The target is a plastocyanin/azurin family copper-binding protein from Aliamphritea.

Target sequence: MKISLMLVVVMGLAGVNSFAQEYEIGQKNKEFTVKELTVRVGDKMTFTNQDPFFHNIYSLSESQSFDLGSYPKGNQRSVVAEKPGTLTVECAIHPNMQMTIHVEE

Starting nanobody, numbered sequentially along the chain: QVQLVESGGGLVQPGGSLRLSCAASGSISSLELVGWYRQAPGEQRESVASMSRRDETVYADSVKGRFTISRDNAKNTVALQMNSLKPEDTAVYYCHATKFRRGRITQYWGQGTQVTVSS

Predicted starting complex, target first:
Amino acid sequence: MKISLMLVVVMGLAGVNSFAQEYEIGQKNKEFTVKELTVRVGDKMTFTNQDPFFHNIYSLSESQSFDLGSYPKGNQRSVVAEKPGTLTVECAIHPNMQMTIHVEE
Amino acid sequence: QVQLVESGGGLVQPGGSLRLSCAASGSISSLELVGWYRQAPGEQRESVASMSRRDETVYADSVKGRFTISRDNAKNTVALQMNSLKPEDTAVYYCHATKFRRGRITQYWGQGTQVTVSS
Repeated sequence: MKISLMLVVVMGLAGVNSFAQEYEIGQKNKEFTVKELTVRVGDKMTFTNQDPFFHNIYSLSESQSFDLGSYPKGNQRSVVAEKPGTLTVECAIHPNMQMTIHVEE
Repeated sequence: QVQLVESGGGLVQPGGSLRLSCAASGSISSLELVGWYRQAPGEQRESVASMSRRDETVYADSVKGRFTISRDNAKNTVALQMNSLKPEDTAVYYCHATKFRRGRITQYWGQGTQVTVSS
């Protein structure tokens, strides 16, 4: 009894459904609630001001630079990770306030 | 360079009102924050009220409900309406602004105007 070997290559349906993740990061007591974070290109980082004074969010990192302005308690600002690399994210108003975001492919 | 000049200070009885004004030598619409600080004798300078470019505001707890910050971008002025004044509001009031560009913050200060609340 010879059964013909039909090689069924099932490709493409086991594909990774990589939905963009959203990360929430607080600004509280003049600190980021997370000091270091690893994300992928396309992920969204949302920064929430939890202090009773203005905070800012900016980065001058080579892979991606931005300045999201100043905002009061309860307000948010968001940025999407666009390129692999390391983002140093800071508050312009509070010079010791920074965190690192590692962006992977 | 932005220059800030305050006016409207003076002597007022407790419960009274004053309106401070701050004239800027340049456009205030480009400034990151505008606001008011105060300093009483022997005290540290403290923030009283501030406003963002989007007209969002922050007030010190001691002045909430009594003081209102506003601005007029066309006249390049910032105002502080002070109602229900108390002796503890006695201080020199300073107009303050910040400009933020490319990770650098620059602060501008007026020379101050005296507010005295005397019973």

Every structure and outcome here is a computed prediction, untested by experiment.

The binder bearing E56L and F100Y is predicted to engage the target far less tightly than the baseline, the starting design, does. In the baseline, binder E56 packs on target P72 and hydrogen-bonds to N75, while binder F100 lies against target N56, Y58, D67 and A92. Leucine cannot keep that hydrogen bond and tyrosine adds a hydroxyl, but the variant has no reliable pose, and the two effects cannot be separated.

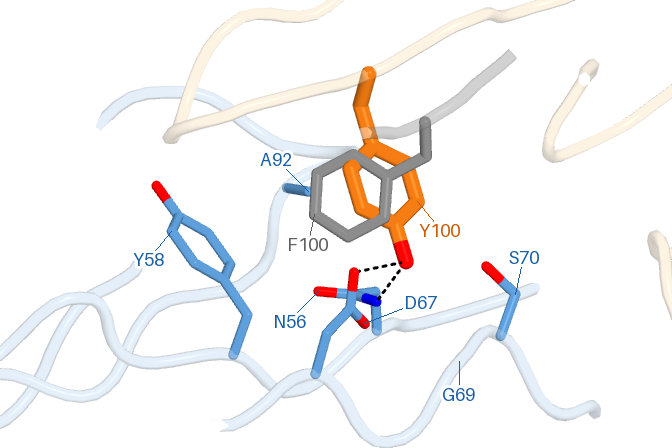
F100Y near target N56, Y58, D67 and A92, with the old side chain gray, the new one orange and the target's residues blue. Dashes in these pictures mark polar contacts in a single prediction; some don't hold up in repeat predictions, and the text doesn't count them.

With E32N and V58I, predicted binding suffers. Binder E32, in CDR1, hydrogen-bonds to the side chain and backbone of target S70, and binder V58, in CDR2, packs on target F53 and F54. The variant cannot be placed with confidence; either asparagine's shorter reach or isoleucine's extra bulk could be responsible.

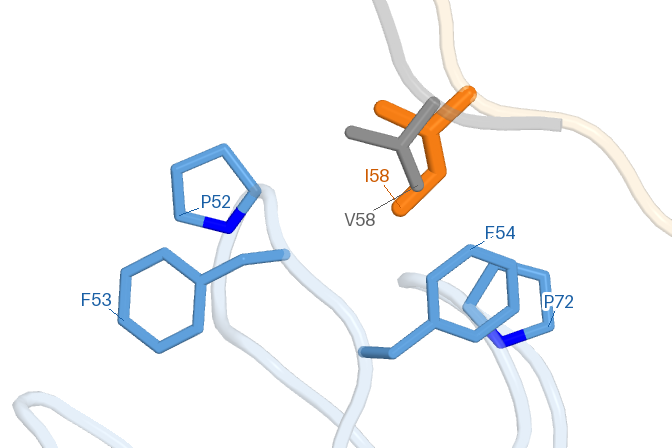
V58I beside target F53, F54 and P72.

In the R54Y and T57E variant, modelled recognition of the target is poorer. Binder R54 sits near the like-charged target R77, and binder T57 only grazes target F54 and P72. Removing a repulsion might be expected to help, so the old contacts do not explain the result, and the new ones are uncertain.

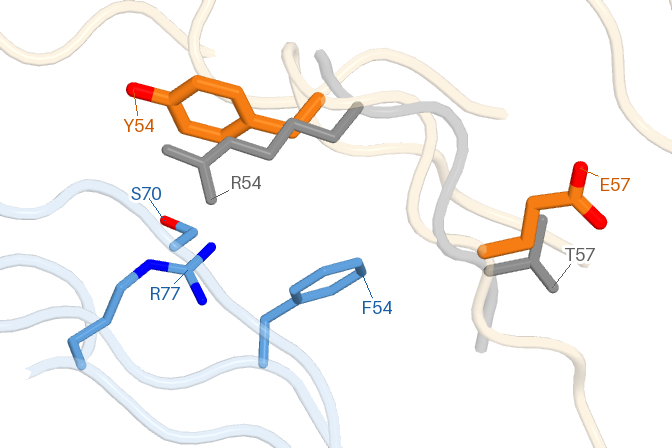
R54Y and T57E with target F54, S70 and R77.

The computed verdict on V58A is reduced binding. Alanine lacks the branched methyl groups with which valine meets target F53 and F54. No dependable pose emerges, but lost hydrophobic packing is a plausible cause.

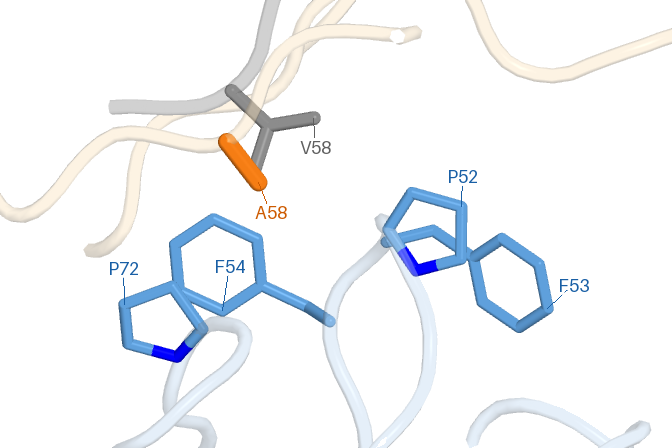
V58A beside target F53, F54 and P72.

If the binder takes on S52Y and V58W, its engagement will likely be severely impaired. Both original CDR2 side chains are small and rest on target F54. Two large rings may crowd that residue, though the variant's placement is unresolved and neither mutation can be singled out.

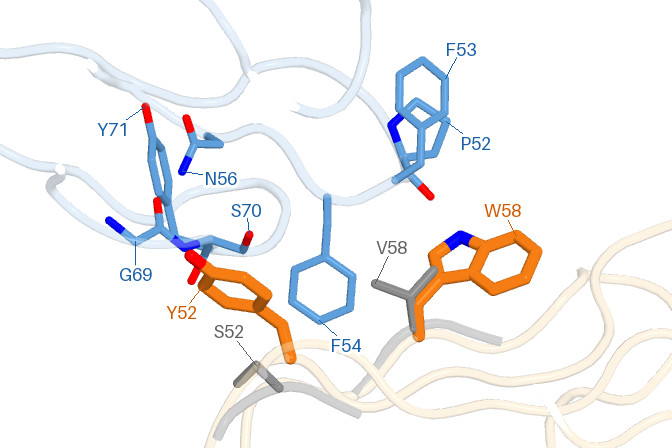
S52Y and V58W laid onto the earlier design's pose, near target F53, F54 and Y71.

The binder bearing L33Y is predicted to hold the target far less tightly than the baseline does. Binder L33, in CDR1, also packs on target F54. Tyrosine yields no trustworthy pose, which suggests that a rigid ring suits this spot less well than a compact aliphatic side chain.

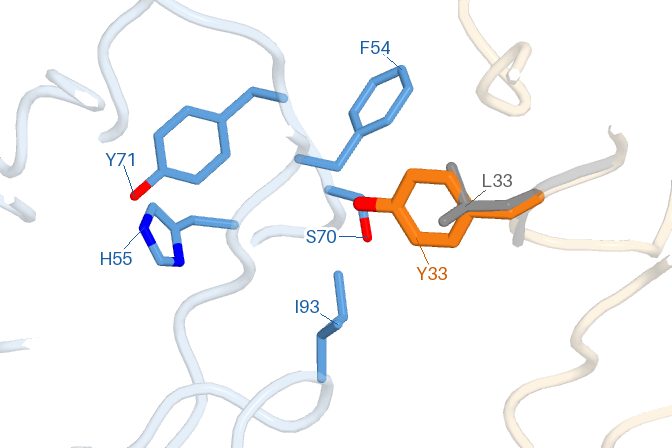
L33Y laid onto the earlier design's pose, near target F54, S70 and I93.

With R53K and R54V, predicted binding improves. Binder position 53 makes no lasting contact as arginine or lysine. Valine at 54 makes none either, but the positive charge beside target R77 is gone, and binder L33 gains packing on target I93. Relief of repulsion may contribute, although the earlier variant containing R54Y also removed that charge and fared worse, and neither mutation here is tested alone. Both are carried forward as the new baseline.

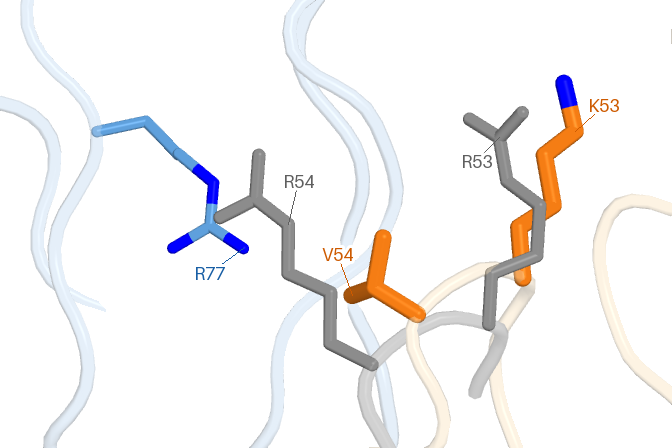
R53K and R54V with target R77.

In the V58Y variant, modelled recognition is much poorer. In this baseline, binder V58 fits against target F54 and P72, whereas tyrosine leaves the complex without a credible pose. Since alanine also does worse, the site seems to select for size and shape as well as hydrophobicity.

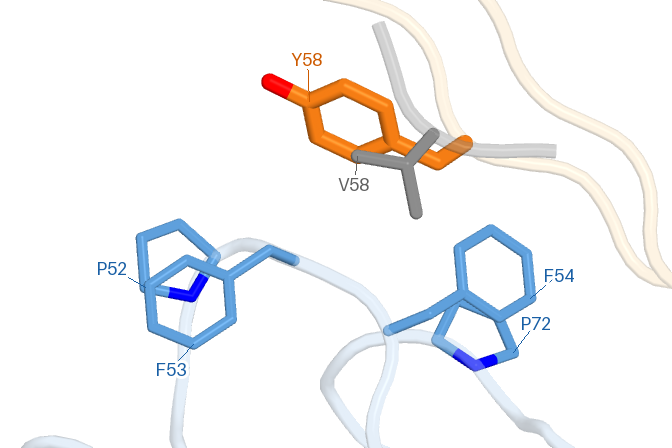
V58Y beside target F53, F54 and P72.

The computed verdict on F100W is reduced binding. Binder F100, in CDR3, packs on target Y58 and A92. Tryptophan keeps A92, reaches N56, S70 and I93, and hydrogen-bonds to D67, but leaves Y58. Meanwhile binder E32 loses its hydrogen bonds to target N56 and the S70 backbone, and also moves away from the like-charged D67. The larger ring appears to gain its contacts at the expense of existing ones.

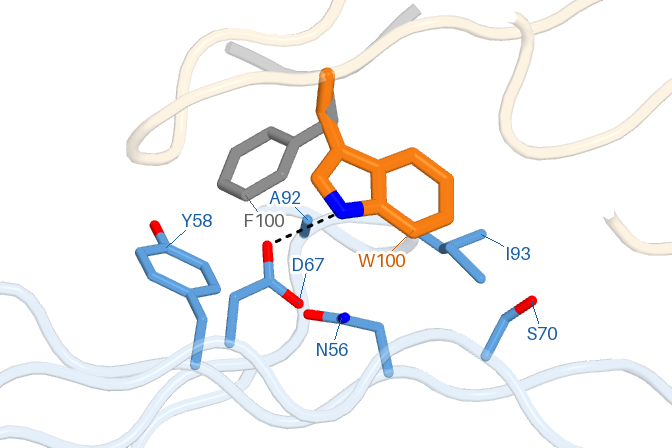
F100W among target N56, Y58, D67, S70, A92 and I93.

If the binder takes on M51L, its engagement will likely be preserved. Either side chain at this CDR2 position only brushes target F54, which probably explains the tolerance. Binder F100 picks up packing on target D67 without clear benefit, and the baseline keeps methionine.

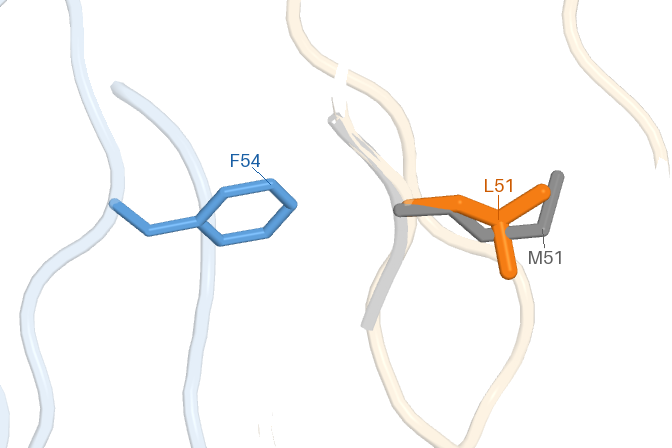
M51L near target F54.

The binder bearing F100Y alone is predicted to engage the target far less tightly than the baseline does. The packing of phenylalanine on target Y58 and A92 gives way to an uncertain pose. The only addition is a hydroxyl, which may lack room or a hydrogen-bonding partner to repay its loss of water.

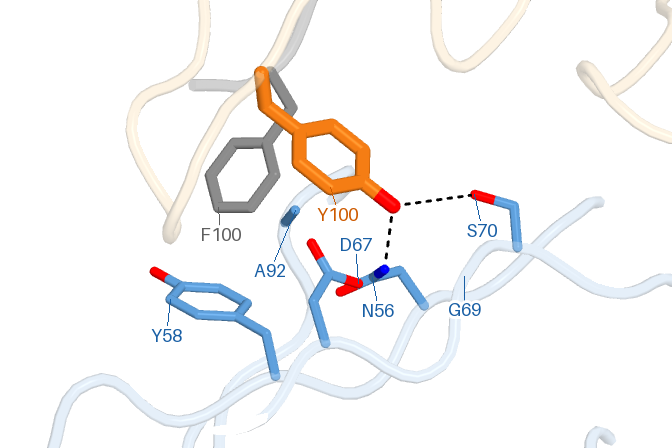
F100Y near target N56, Y58, D67 and A92.

With L33D and V58I, predicted binding suffers badly. Binder L33 packs on target F54 and I93, and binder V58 on target F54 and P72. A carboxylate would be costly to bury against such nonpolar partners, but no firm pose supports that explanation, and isoleucine may share the blame.

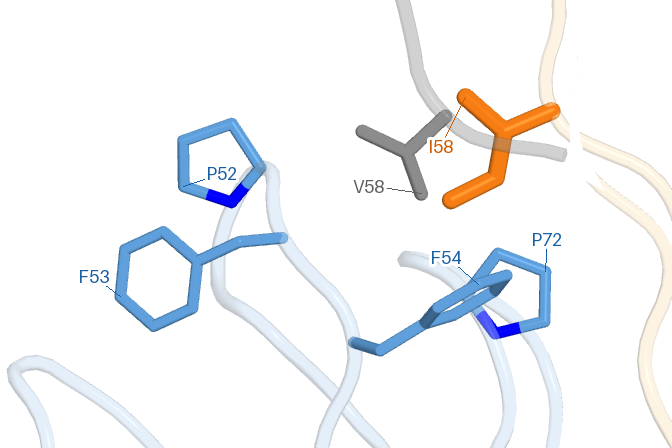
V58I beside target F53, F54 and P72.

In the I105L variant, modelled recognition is better. This CDR3 residue packs on target I93 both before and after, so the contacts alone do not explain the gain. Leucine branches farther from the backbone than isoleucine and may settle more comfortably on the same surface. I105L joins R53K and R54V in the baseline.

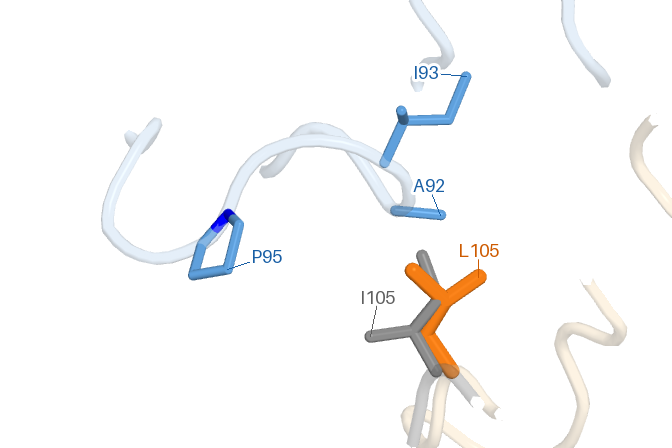
I105L beside target A92, I93 and P95.

The computed verdict on V58A in this background is greatly reduced binding. Valine here touches target F53, F54 and P72; alanine keeps both phenylalanines but no longer reaches the proline. Binder E32 also loses its hydrogen bond to target N56 and its proximity to D67, suggesting that a small loss of packing shifts the wider interface.

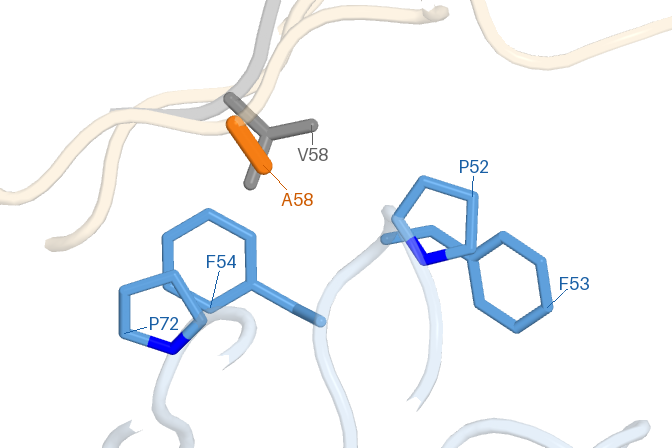
V58A beside target F53, F54 and P72.

If the binder takes on L33F and F100Q, its engagement will likely be severely impaired. A ring replaces the leucine lying on target F54 and I93, and a polar amide replaces the ring lying on target Y58 and A92. Either could spoil the hydrophobic fit, and the variant finds no convincing pose.

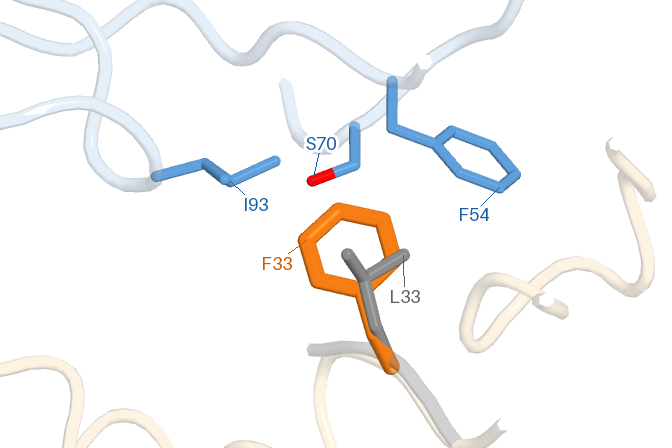
L33F laid onto the earlier design's pose, near target F54, S70 and I93.

The binder bearing L33Y and S52N is predicted to hold the target far less tightly than the baseline does. Binder Y33 keeps target I93 but loses F54, while binder N52 stays on F54 and adds a hydrogen bond to the target S70 backbone. Binder F100 trades target Y58 for N56 and I93, and binder E32 gains packing on target G69 but loses its bond to N56 and its proximity to D67. The earlier result for L33Y alone makes tyrosine the likelier cause.

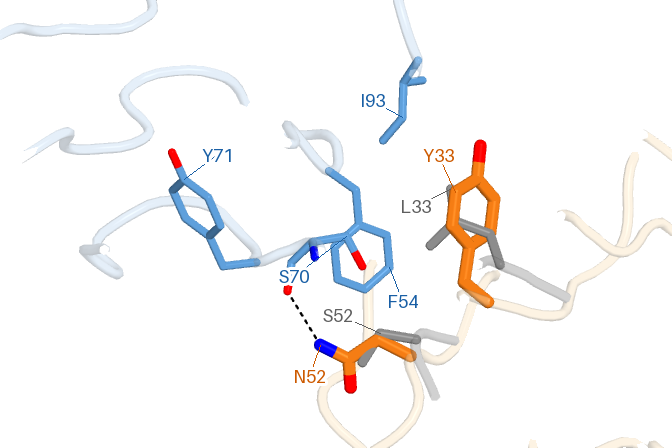
L33Y and S52N with target F54, S70, Y71 and I93.

With L33F and L105F, predicted binding suffers badly. Both binder leucines pack on target I93, and L33 also meets F54. Two phenylalanines may overfill that shared space, but without a settled pose or separate tests, this remains conjecture.

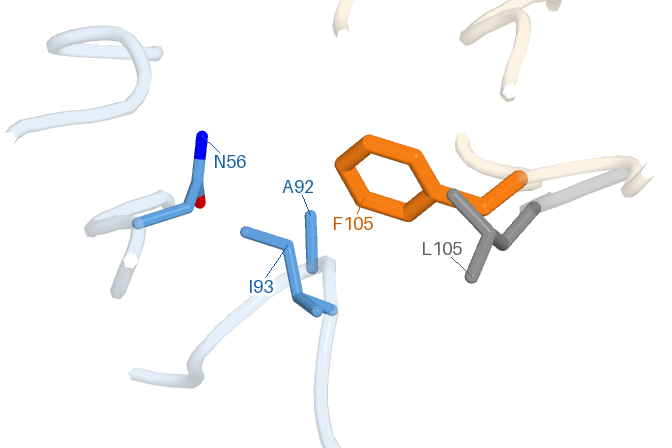
L105F laid onto the earlier design's pose, near target N56, A92 and I93.

In the F100Y variant of this baseline, modelled recognition is again much poorer. Phenylalanine still rests on target Y58 and A92, and tyrosine again gives no reliable pose. The hydroxyl appears unwelcome whether binder position 105 holds isoleucine or leucine.

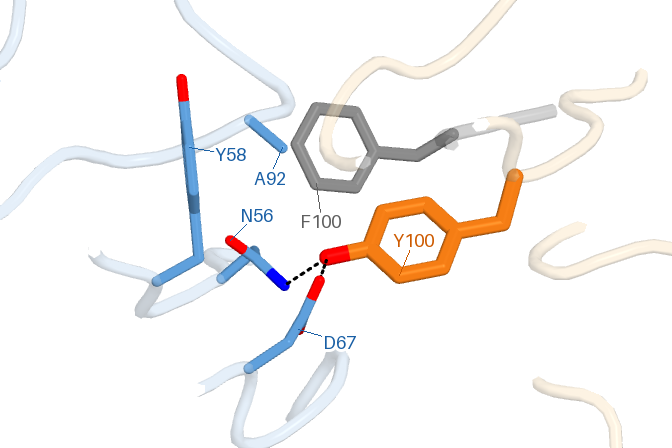
F100Y near target N56, Y58, D67 and A92.

The best design overall carries R53K, R54V and I105L. It is predicted to bind far better than the starting nanobody, with moderate confidence in its modelled interface.

Final sequence: QVQLVESGGGLVQPGGSLRLSCAASGSISSLELVGWYRQAPGEQRESVASMSKVDETVYADSVKGRFTISRDNAKNTVALQMNSLKPEDTAVYYCHATKFRRGRLTQYWGQGTQVTVSS

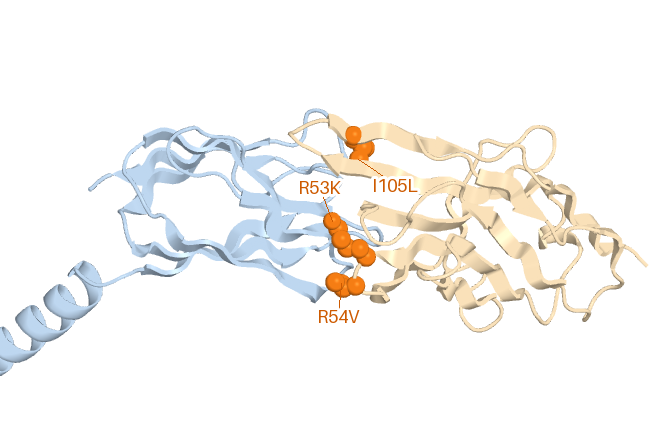
The whole final complex, with the target pale blue, the binder pale orange and the side chains that differ from the start as orange spheres.

For this target, the predictions favor closely fitted hydrophobic side chains. Target F54 is the hub, met by binder L33, S50, S52 and V58. Valine at binder position 58 spans target F53, F54 and P72, and leucines at 33 and 105 share target I93. Binder position 100 is best served by phenylalanine, lying on target Y58 and A92.

Two binder glutamates supply the polar contacts, although neither is tested alone. E32 hydrogen-bonds to target N56 and S70 despite the nearby D67, and E56 packs on target P72, hydrogen-bonds to N75 and forms a salt bridge with R77. A small, neutral residue at binder position 54, tried together with K53, appears to suit the vicinity of that arginine.

The predictions argue most directly against alanine or tyrosine at binder position 58, tyrosine at 33, and tyrosine or tryptophan at 100. Every variant that introduces a new aromatic side chain fares worse, even when it gains a hydrogen bond.